The target is a DUF4325 domain-containing protein from Leptospira.

Target sequence: MVLKLLDYVSNGSSAMEGNEIFEILLNLLETNENISISFKGLGAVSSSFVNSAFIRLLDKYSFNEIQKRIKFIDTLKIHNNLIKQRFQFETSTRLTNTKV

Starting nanobody, numbered sequentially along the chain: QVQLVESGGGLVQPGGSLRLSCAASGFLLSDNNTYWVRQAPGKGPEWLSHMNADGSTIKYTDSVKGRFTISRDNAKNTLYLQMNSLKPDDTAVYYCVAFYFDYTIRLYWGQGTQVTVSS

Backbone model:
Amino acid sequence: MVLKLLDYVSNGSSAMEGNEIFEILLNLLETNENISISFKGLGAVSSSFVNSAFIRLLDKYSFNEIQKRIKFIDTLKIHNNLIKQRFQFETSTRLTNTKV
Amino acid sequence: QVQLVESGGGLVQPGGSLRLSCAASGFLLSDNNTYWVRQAPGKGPEWLSHMNADGSTIKYTDSVKGRFTISRDNAKNTLYLQMNSLKPDDTAVYYCVAFYFDYTIRLYWGQGTQVTVSS
């Protein structure tokens, strides 16, 4: 299953767009084993978008489930860097039980 | 191929010291968050320490703070855990863990090295 972000968002600049993607992902994950999230045609996206759309999945799914079931495709280096930075920070905080 | 290989475990007396090494291949430790985790017999994993990619943030759990030190040699692509003032309660298998991103978010685990603290 491929979710093309540009089918649902203008530019990935806001938490509101991220919340819409999150709700779509929740529904898709209930009916699909694997989801590929396509960034095709998007320029720079915000950390607010990434947090609201993707980091929130850690509230519902284990890291192992996300690793197995979700791919980020058609990404630019700027997308990969932001996704990595955000997930890396949240994973460290949640796994090491460090105070924030 | 991404791989983490721990070494330096063994039998040590209480109050002794050990230094664990974790050699990484297939990726750079300096690009990723890294962790030391231990698992004692019959217990769940305990996340002991982490270091962020550029080495500017280092955290420890309370049970090892002041006794254990995480460090990294970027030229050798190797993570270390210096363990001092070892106690029988430190007996466990010790794992090196690294965050990695390649189209998926991942945590890679080494095979582990046994540390036994006993007289």

All structures and binding effects here are model predictions, and experiments might show something different.

## Variant 1: N33Q/I105R

It would seem that N33Q/I105R leaves predicted affinity far lower, with no reliable binding pose. In the starting design, our first template, Asn33 in CDR1 hydrogen-bonds to the target's Gln88 and Ser92, while Ile105 in CDR3 rests against the target's Phe63, Ile66 and Phe87. Arginine probably suits that greasy patch poorly, though the longer glutamine could also contribute.

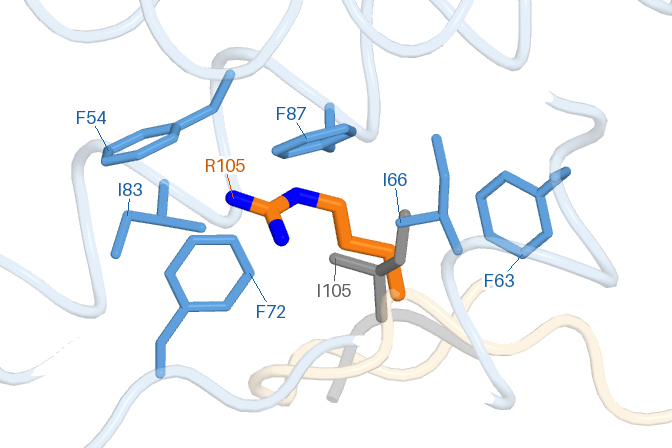
I105R laid onto the earlier pose near Phe63, Ile66 and Phe87, with the old side chain gray, the new one orange and target residues blue. Each close-up shows one of several predicted models, with close polar atoms joined by dashes; some don't hold up in repeat predictions, and the text doesn't count them.

## Variant 2: R106K

Variant R106K is predicted to preserve affinity. Lysine, also long and positive, lies against the target's Gln67 as this CDR3 arginine does. Elsewhere, the binder's Tyr35 loses contact with the target's Thr96, and His50 loses its hydrogen bond to it, at no clear cost. The template keeps arginine.

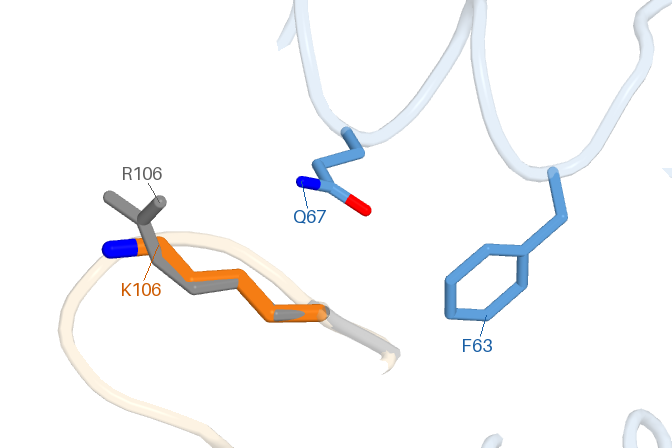
R106K beside the target's Phe63 and Gln67.

## Variant 3: I105T/L107I

Here I105T/L107I sharply lowers predicted binding, and no convincing complex forms. The template's Leu107, in CDR3, touches the target's Phe63 and Thr91 and makes a backbone hydrogen bond to Gln67. Isoleucine shifts the branch point at 107, while threonine brings a hydroxyl into the hydrophobic patch at 105. Either could spoil the fit.

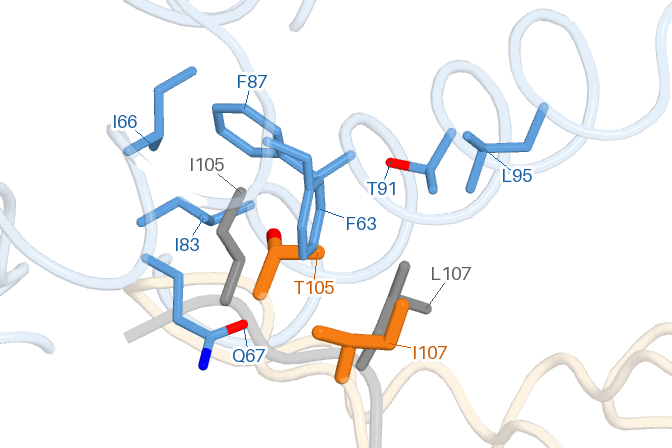
I105T/L107I laid onto the earlier pose, near the target's Phe63, Ile66, Phe87 and Thr91.

## Variant 4: Y103D

It would seem that Y103D leaves modelled affinity higher. Tyr103 in CDR3 holds the target only through a backbone-to-backbone hydrogen bond with Phe72, on a strand. Aspartate keeps that bond and adds contact with the target's Lys71, whose positive charge may favor an acidic neighbor. The ring appears dispensable, and this variant becomes the template.

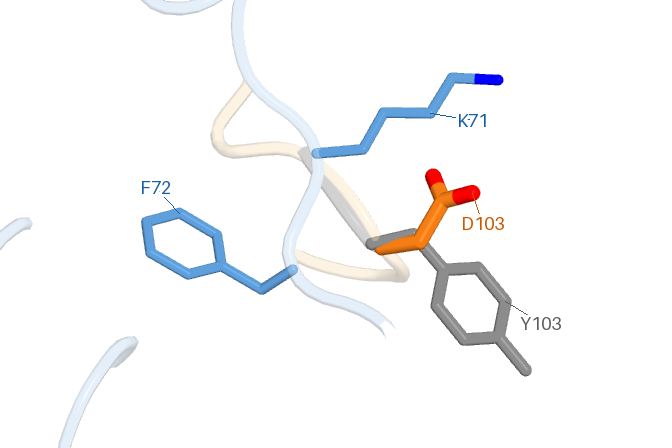
Y103D beside the target's Lys71 and Phe72.

## Variant 5: N32Y/N33L

Variant N32Y/N33L is predicted to weaken affinity greatly and yields no trustworthy pose. In the template, these CDR1 asparagines hydrogen-bond to a target helix, Asn32 at Lys84 and Asn33 at Gln88 and Ser92. Leucine has no polar side-chain group and tyrosine is much bulkier, so the pair plausibly disrupts this network.

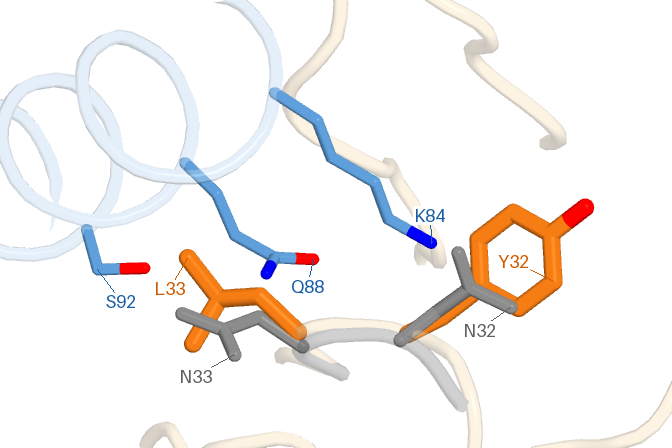
N32Y/N33L laid onto the earlier pose, near the target's Lys84, Gln88 and Ser92.

## Variant 6: N33H/R106W

Here N33H/R106W lowers computed binding drastically, leaving the pose uncertain. Histidine can in principle make hydrogen bonds like those of Asn33. Tryptophan, however, replaces a flexible, charged chain with a rigid double ring beside the target's Gln67. That makes it the likelier suspect, though this pair cannot settle the question.

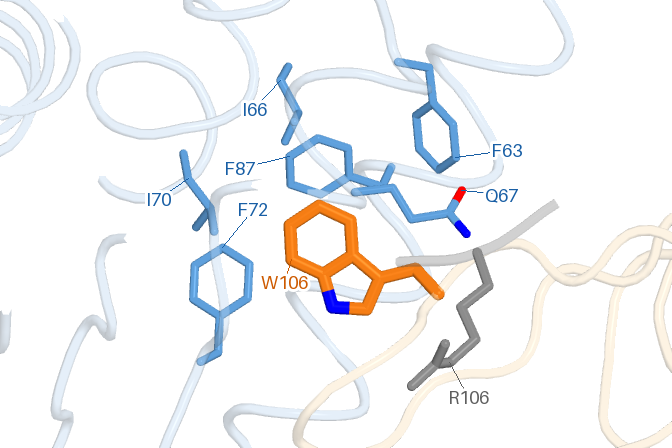
R106W with the target's Phe63, Ile66, Gln67 and Phe87.

## Variant 7: Y35G/I105A

It would seem that Y35G/I105A leaves predicted affinity much lower, without a dependable pose. The template's Tyr35, in CDR1, hydrogen-bonds to the target's Ser92 and leans on both Ser92 and Thr96. Glycine removes that side chain, and alanine removes most of the one at 105, probably leaving gaps at two separate sites.

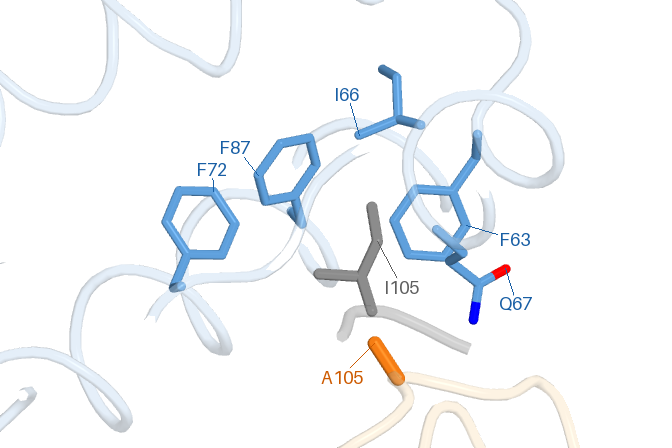
I105A near the target's Phe63, Ile66 and Phe87.

## Variant 8: Y35S/I105W

Variant Y35S/I105W is predicted to be strongly affinity-lowering, again with no credible complex. Serine retains a hydroxyl but may be too short to reach the target's Ser92. Tryptophan is hydrophobic, yet may be too large for the space Ile105 fills. The template stays unchanged.

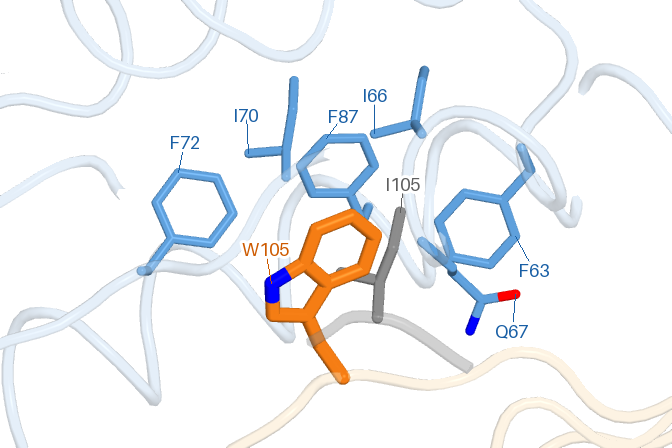
I105W among the target's Phe63, Ile66, Phe72 and Phe87.

## Variant 9: D103N/T104V

Here D103N/T104V raises predicted binding. Asn103 gives up aspartate's contact with the target's Lys71, but keeps the backbone bond to Phe72 and adds another hydrogen bond to that residue's backbone. Next door in CDR3, Thr104 touches Lys71, whereas valine touches both Lys71 and Gln67, perhaps favoring their nonpolar stems. Either change could explain the gain, and both enter the template.

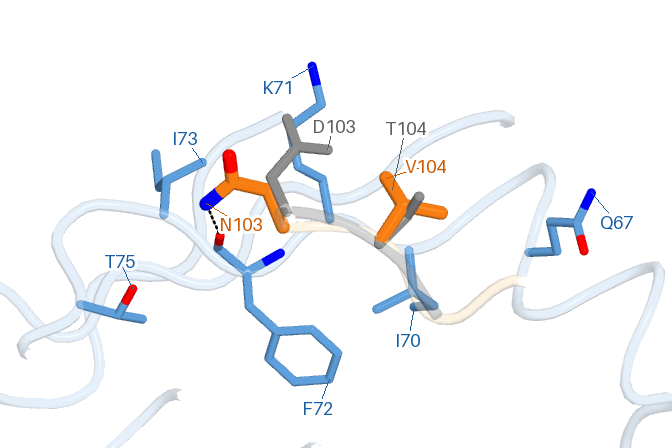
D103N/T104V beside the target's Gln67, Lys71 and Phe72.

## Variant 10: N33D/F99L

It would seem that N33D/F99L leaves computed affinity far lower. Asp33 still touches the target's Gln88 but loses the hydrogen bonds to Gln88 and Ser92. In CDR3, Phe99 spans the target's Phe63, Lys84, Phe87 and Gln88, while leucine reaches only Phe63 and Gln88.

The binder's Tyr35 also lets go of Ser92. New contacts from its His50 to Ser92 and its Lys59 to Thr96 apparently fail to compensate.

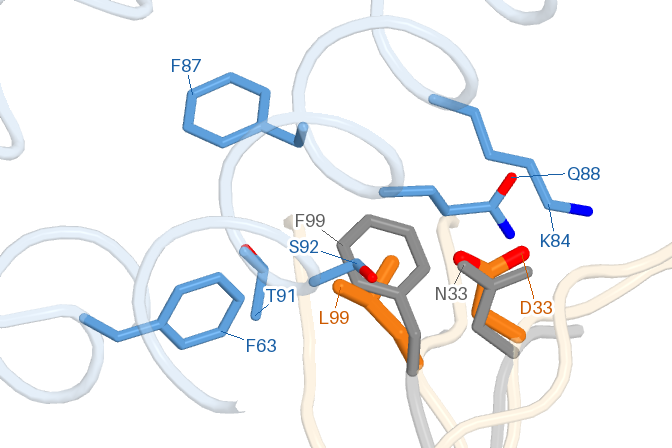
N33D/F99L with the target's Phe63, Lys84, Phe87, Gln88 and Ser92.

## Variant 11: N33H/N103G

Variant N33H/N103G is predicted to enhance affinity. His33 reproduces asparagine's contacts with the target's Gln88 and Ser92, hydrogen bonds included. Gly103 loses the extra bond to the target's Phe72 but keeps the backbone pairing, so these contacts do not explain the gain.

Both mutations join the template. Histidine's acceptance here points toward R106W as the trouble in variant 6, although the backgrounds differ.

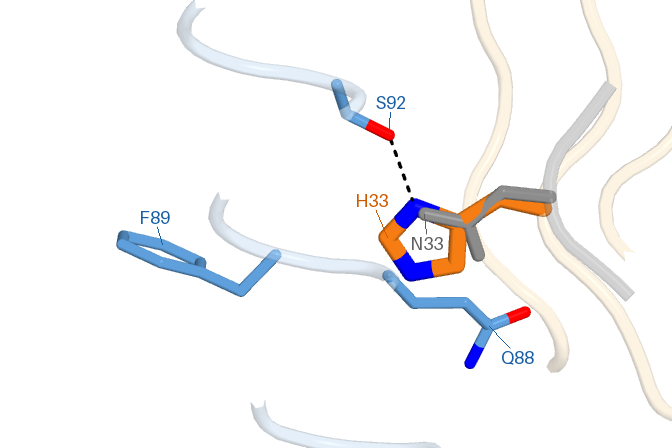
N33H beside the target's Gln88, Phe89 and Ser92.

## Variant 12: F99L

Here F99L alone lowers modelled binding steeply. Leucine keeps the target's Phe63 and Gln88 and picks up Thr91, but loses Phe87. Farther off, the binder's His33 loses its backbone bond to Gln88, and its Trp47 and His50 part from Thr96. The aromatic ring seems to seat the wider interface, and its loss could be enough to explain variant 10.

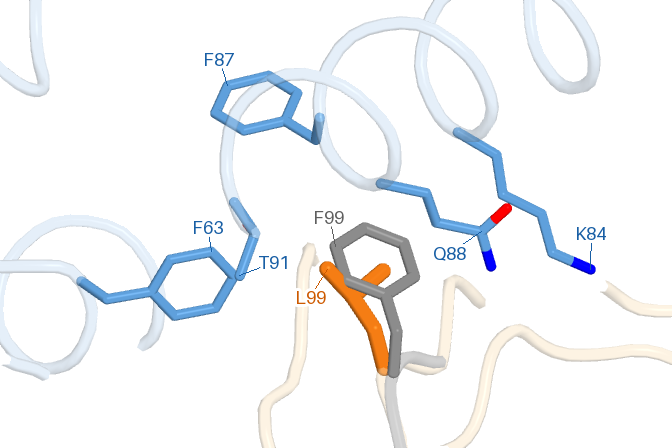
F99L among the target's Phe63, Phe87, Gln88 and Thr91.

## Variant 13: Y35F/V104S

It would seem that Y35F/V104S leaves predicted affinity lower. Phe35 still rests on the target's Ser92 and gains Thr96, but without a hydroxyl it cannot hydrogen-bond to Ser92. Ser104 only grazes the target's Gln67, Ile70 and Lys71, where valine sits firmly against Gln67 and Lys71. Both losses may matter, and neither mutation is kept.

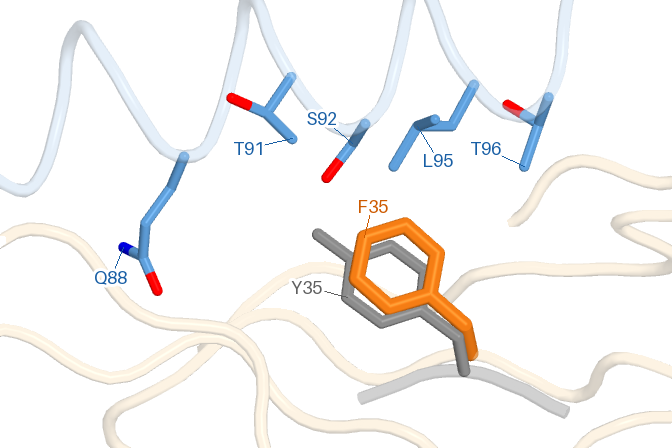
Y35F near the target's Ser92 and Thr96.

## Variant 14: H50L/I105V

Variant H50L/I105V is computed to be affinity-enhancing. Leu50 in CDR2 covers the target's Ser92 and Thr96 as histidine does, and Val105 retains isoleucine's contacts with Phe63 and Phe87. The framework's Trp47 loses contact with Thr96, so the contacts offer no obvious reason for the improvement.

Unlike the earlier replacements at 105, valine stays both nonpolar and close to isoleucine in shape, which may be why it fits. The pair becomes the template.

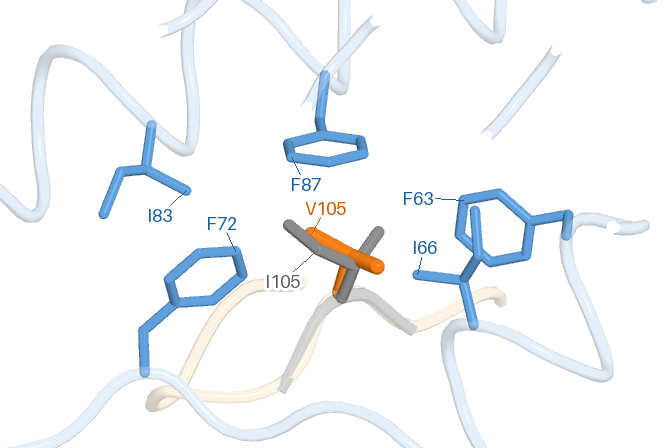
I105V near the target's Phe63, Ile66 and Phe87.

## Variant 15: F101V

Here F101V severely lowers predicted binding, and the pose becomes unreliable. The template's Phe101, in CDR3, nestles among the target's Phe72, Asn80, Ile83 and Lys84, bridging a strand and a helix. Valine is hydrophobic too, but probably too short to fill that space.

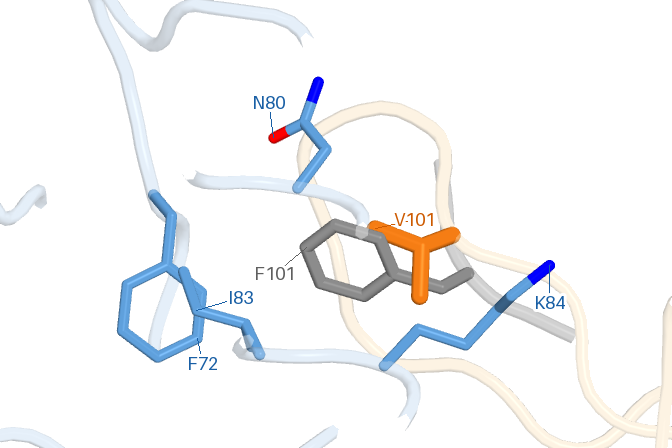
F101V among the target's Phe72, Asn80, Ile83 and Lys84.

## Variant 16: Y35D/F101L

It would seem that Y35D/F101L leaves modelled affinity far lower, with no well-defined complex. Leucine is larger than valine but still lacks the flat ring of Phe101. Aspartate replaces the ring of Tyr35 with a short, charged group that may not reach the target's Ser92. Their effects cannot be separated, and the template stands.

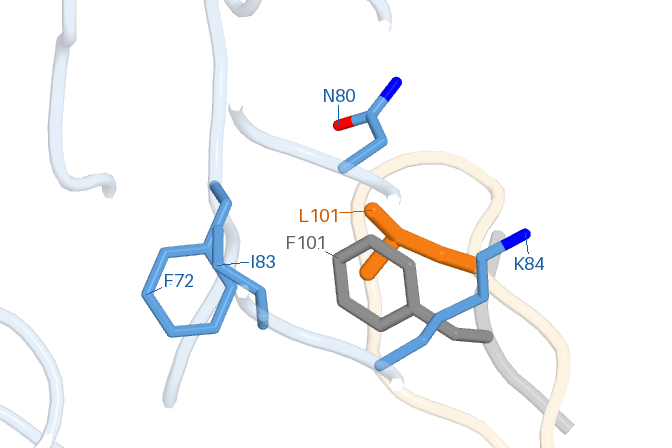
F101L among the target's Phe72, Asn80, Ile83 and Lys84.

## What this target wants

The best design is variant 14, carrying N33H/H50L/Y103G/T104V/I105V relative to the start. Its interface is confidently modelled, and its predicted binding is far better than the starting nanobody's.

Final sequence: QVQLVESGGGLVQPGGSLRLSCAASGFLLSDNHTYWVRQAPGKGPEWLSLMNADGSTIKYTDSVKGRFTISRDNAKNTLYLQMNSLKPDDTAVYYCVAFYFDGVVRLYWGQGTQVTVSS

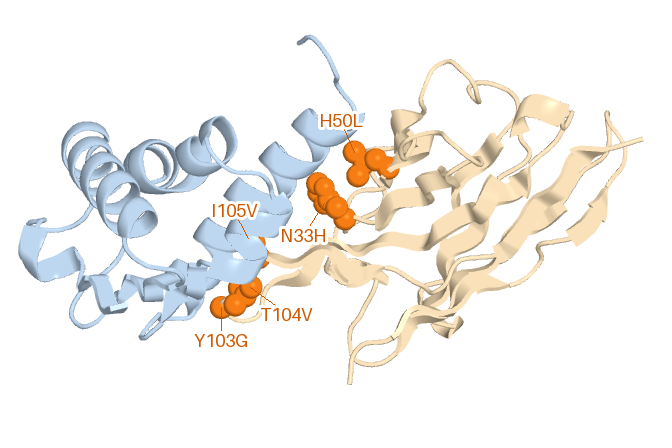
The final complex, with the target pale blue, the binder pale orange and side chains that differ from the start as orange spheres.

The predictions most clearly favor two phenylalanines in CDR3: Phe99 against the target's Phe63, Phe87 and Gln88, and Phe101 between its Phe72 and Ile83. Shrinking either one alone is very costly. Binder position 105 appears to want a medium-sized, branched hydrocarbon, valine or isoleucine, against the target's Phe63 and Phe87.

Along the target's strand, the backbone bond from binder position 103 to Phe72 persists with every residue tried, even glycine. The favored neighbors are valine at 104, arginine or lysine at 106, and leucine at 107, all contacting the target's Gln67.

On the helix, the models favor hydrogen bonds from the binder's Asp31 backbone and Asn32 to Lys84, from histidine or asparagine at 33 to Gln88 and Ser92, and from Tyr35 to Ser92. Leu50 and Trp47 add packing farther along.

Above all, the predictions argue against losing the rings at binder positions 99 and 101. More tentatively, since these changes come only in pairs, they disfavor replacing Tyr35, putting tryptophan at 106, or making 105 polar, tiny or bulky.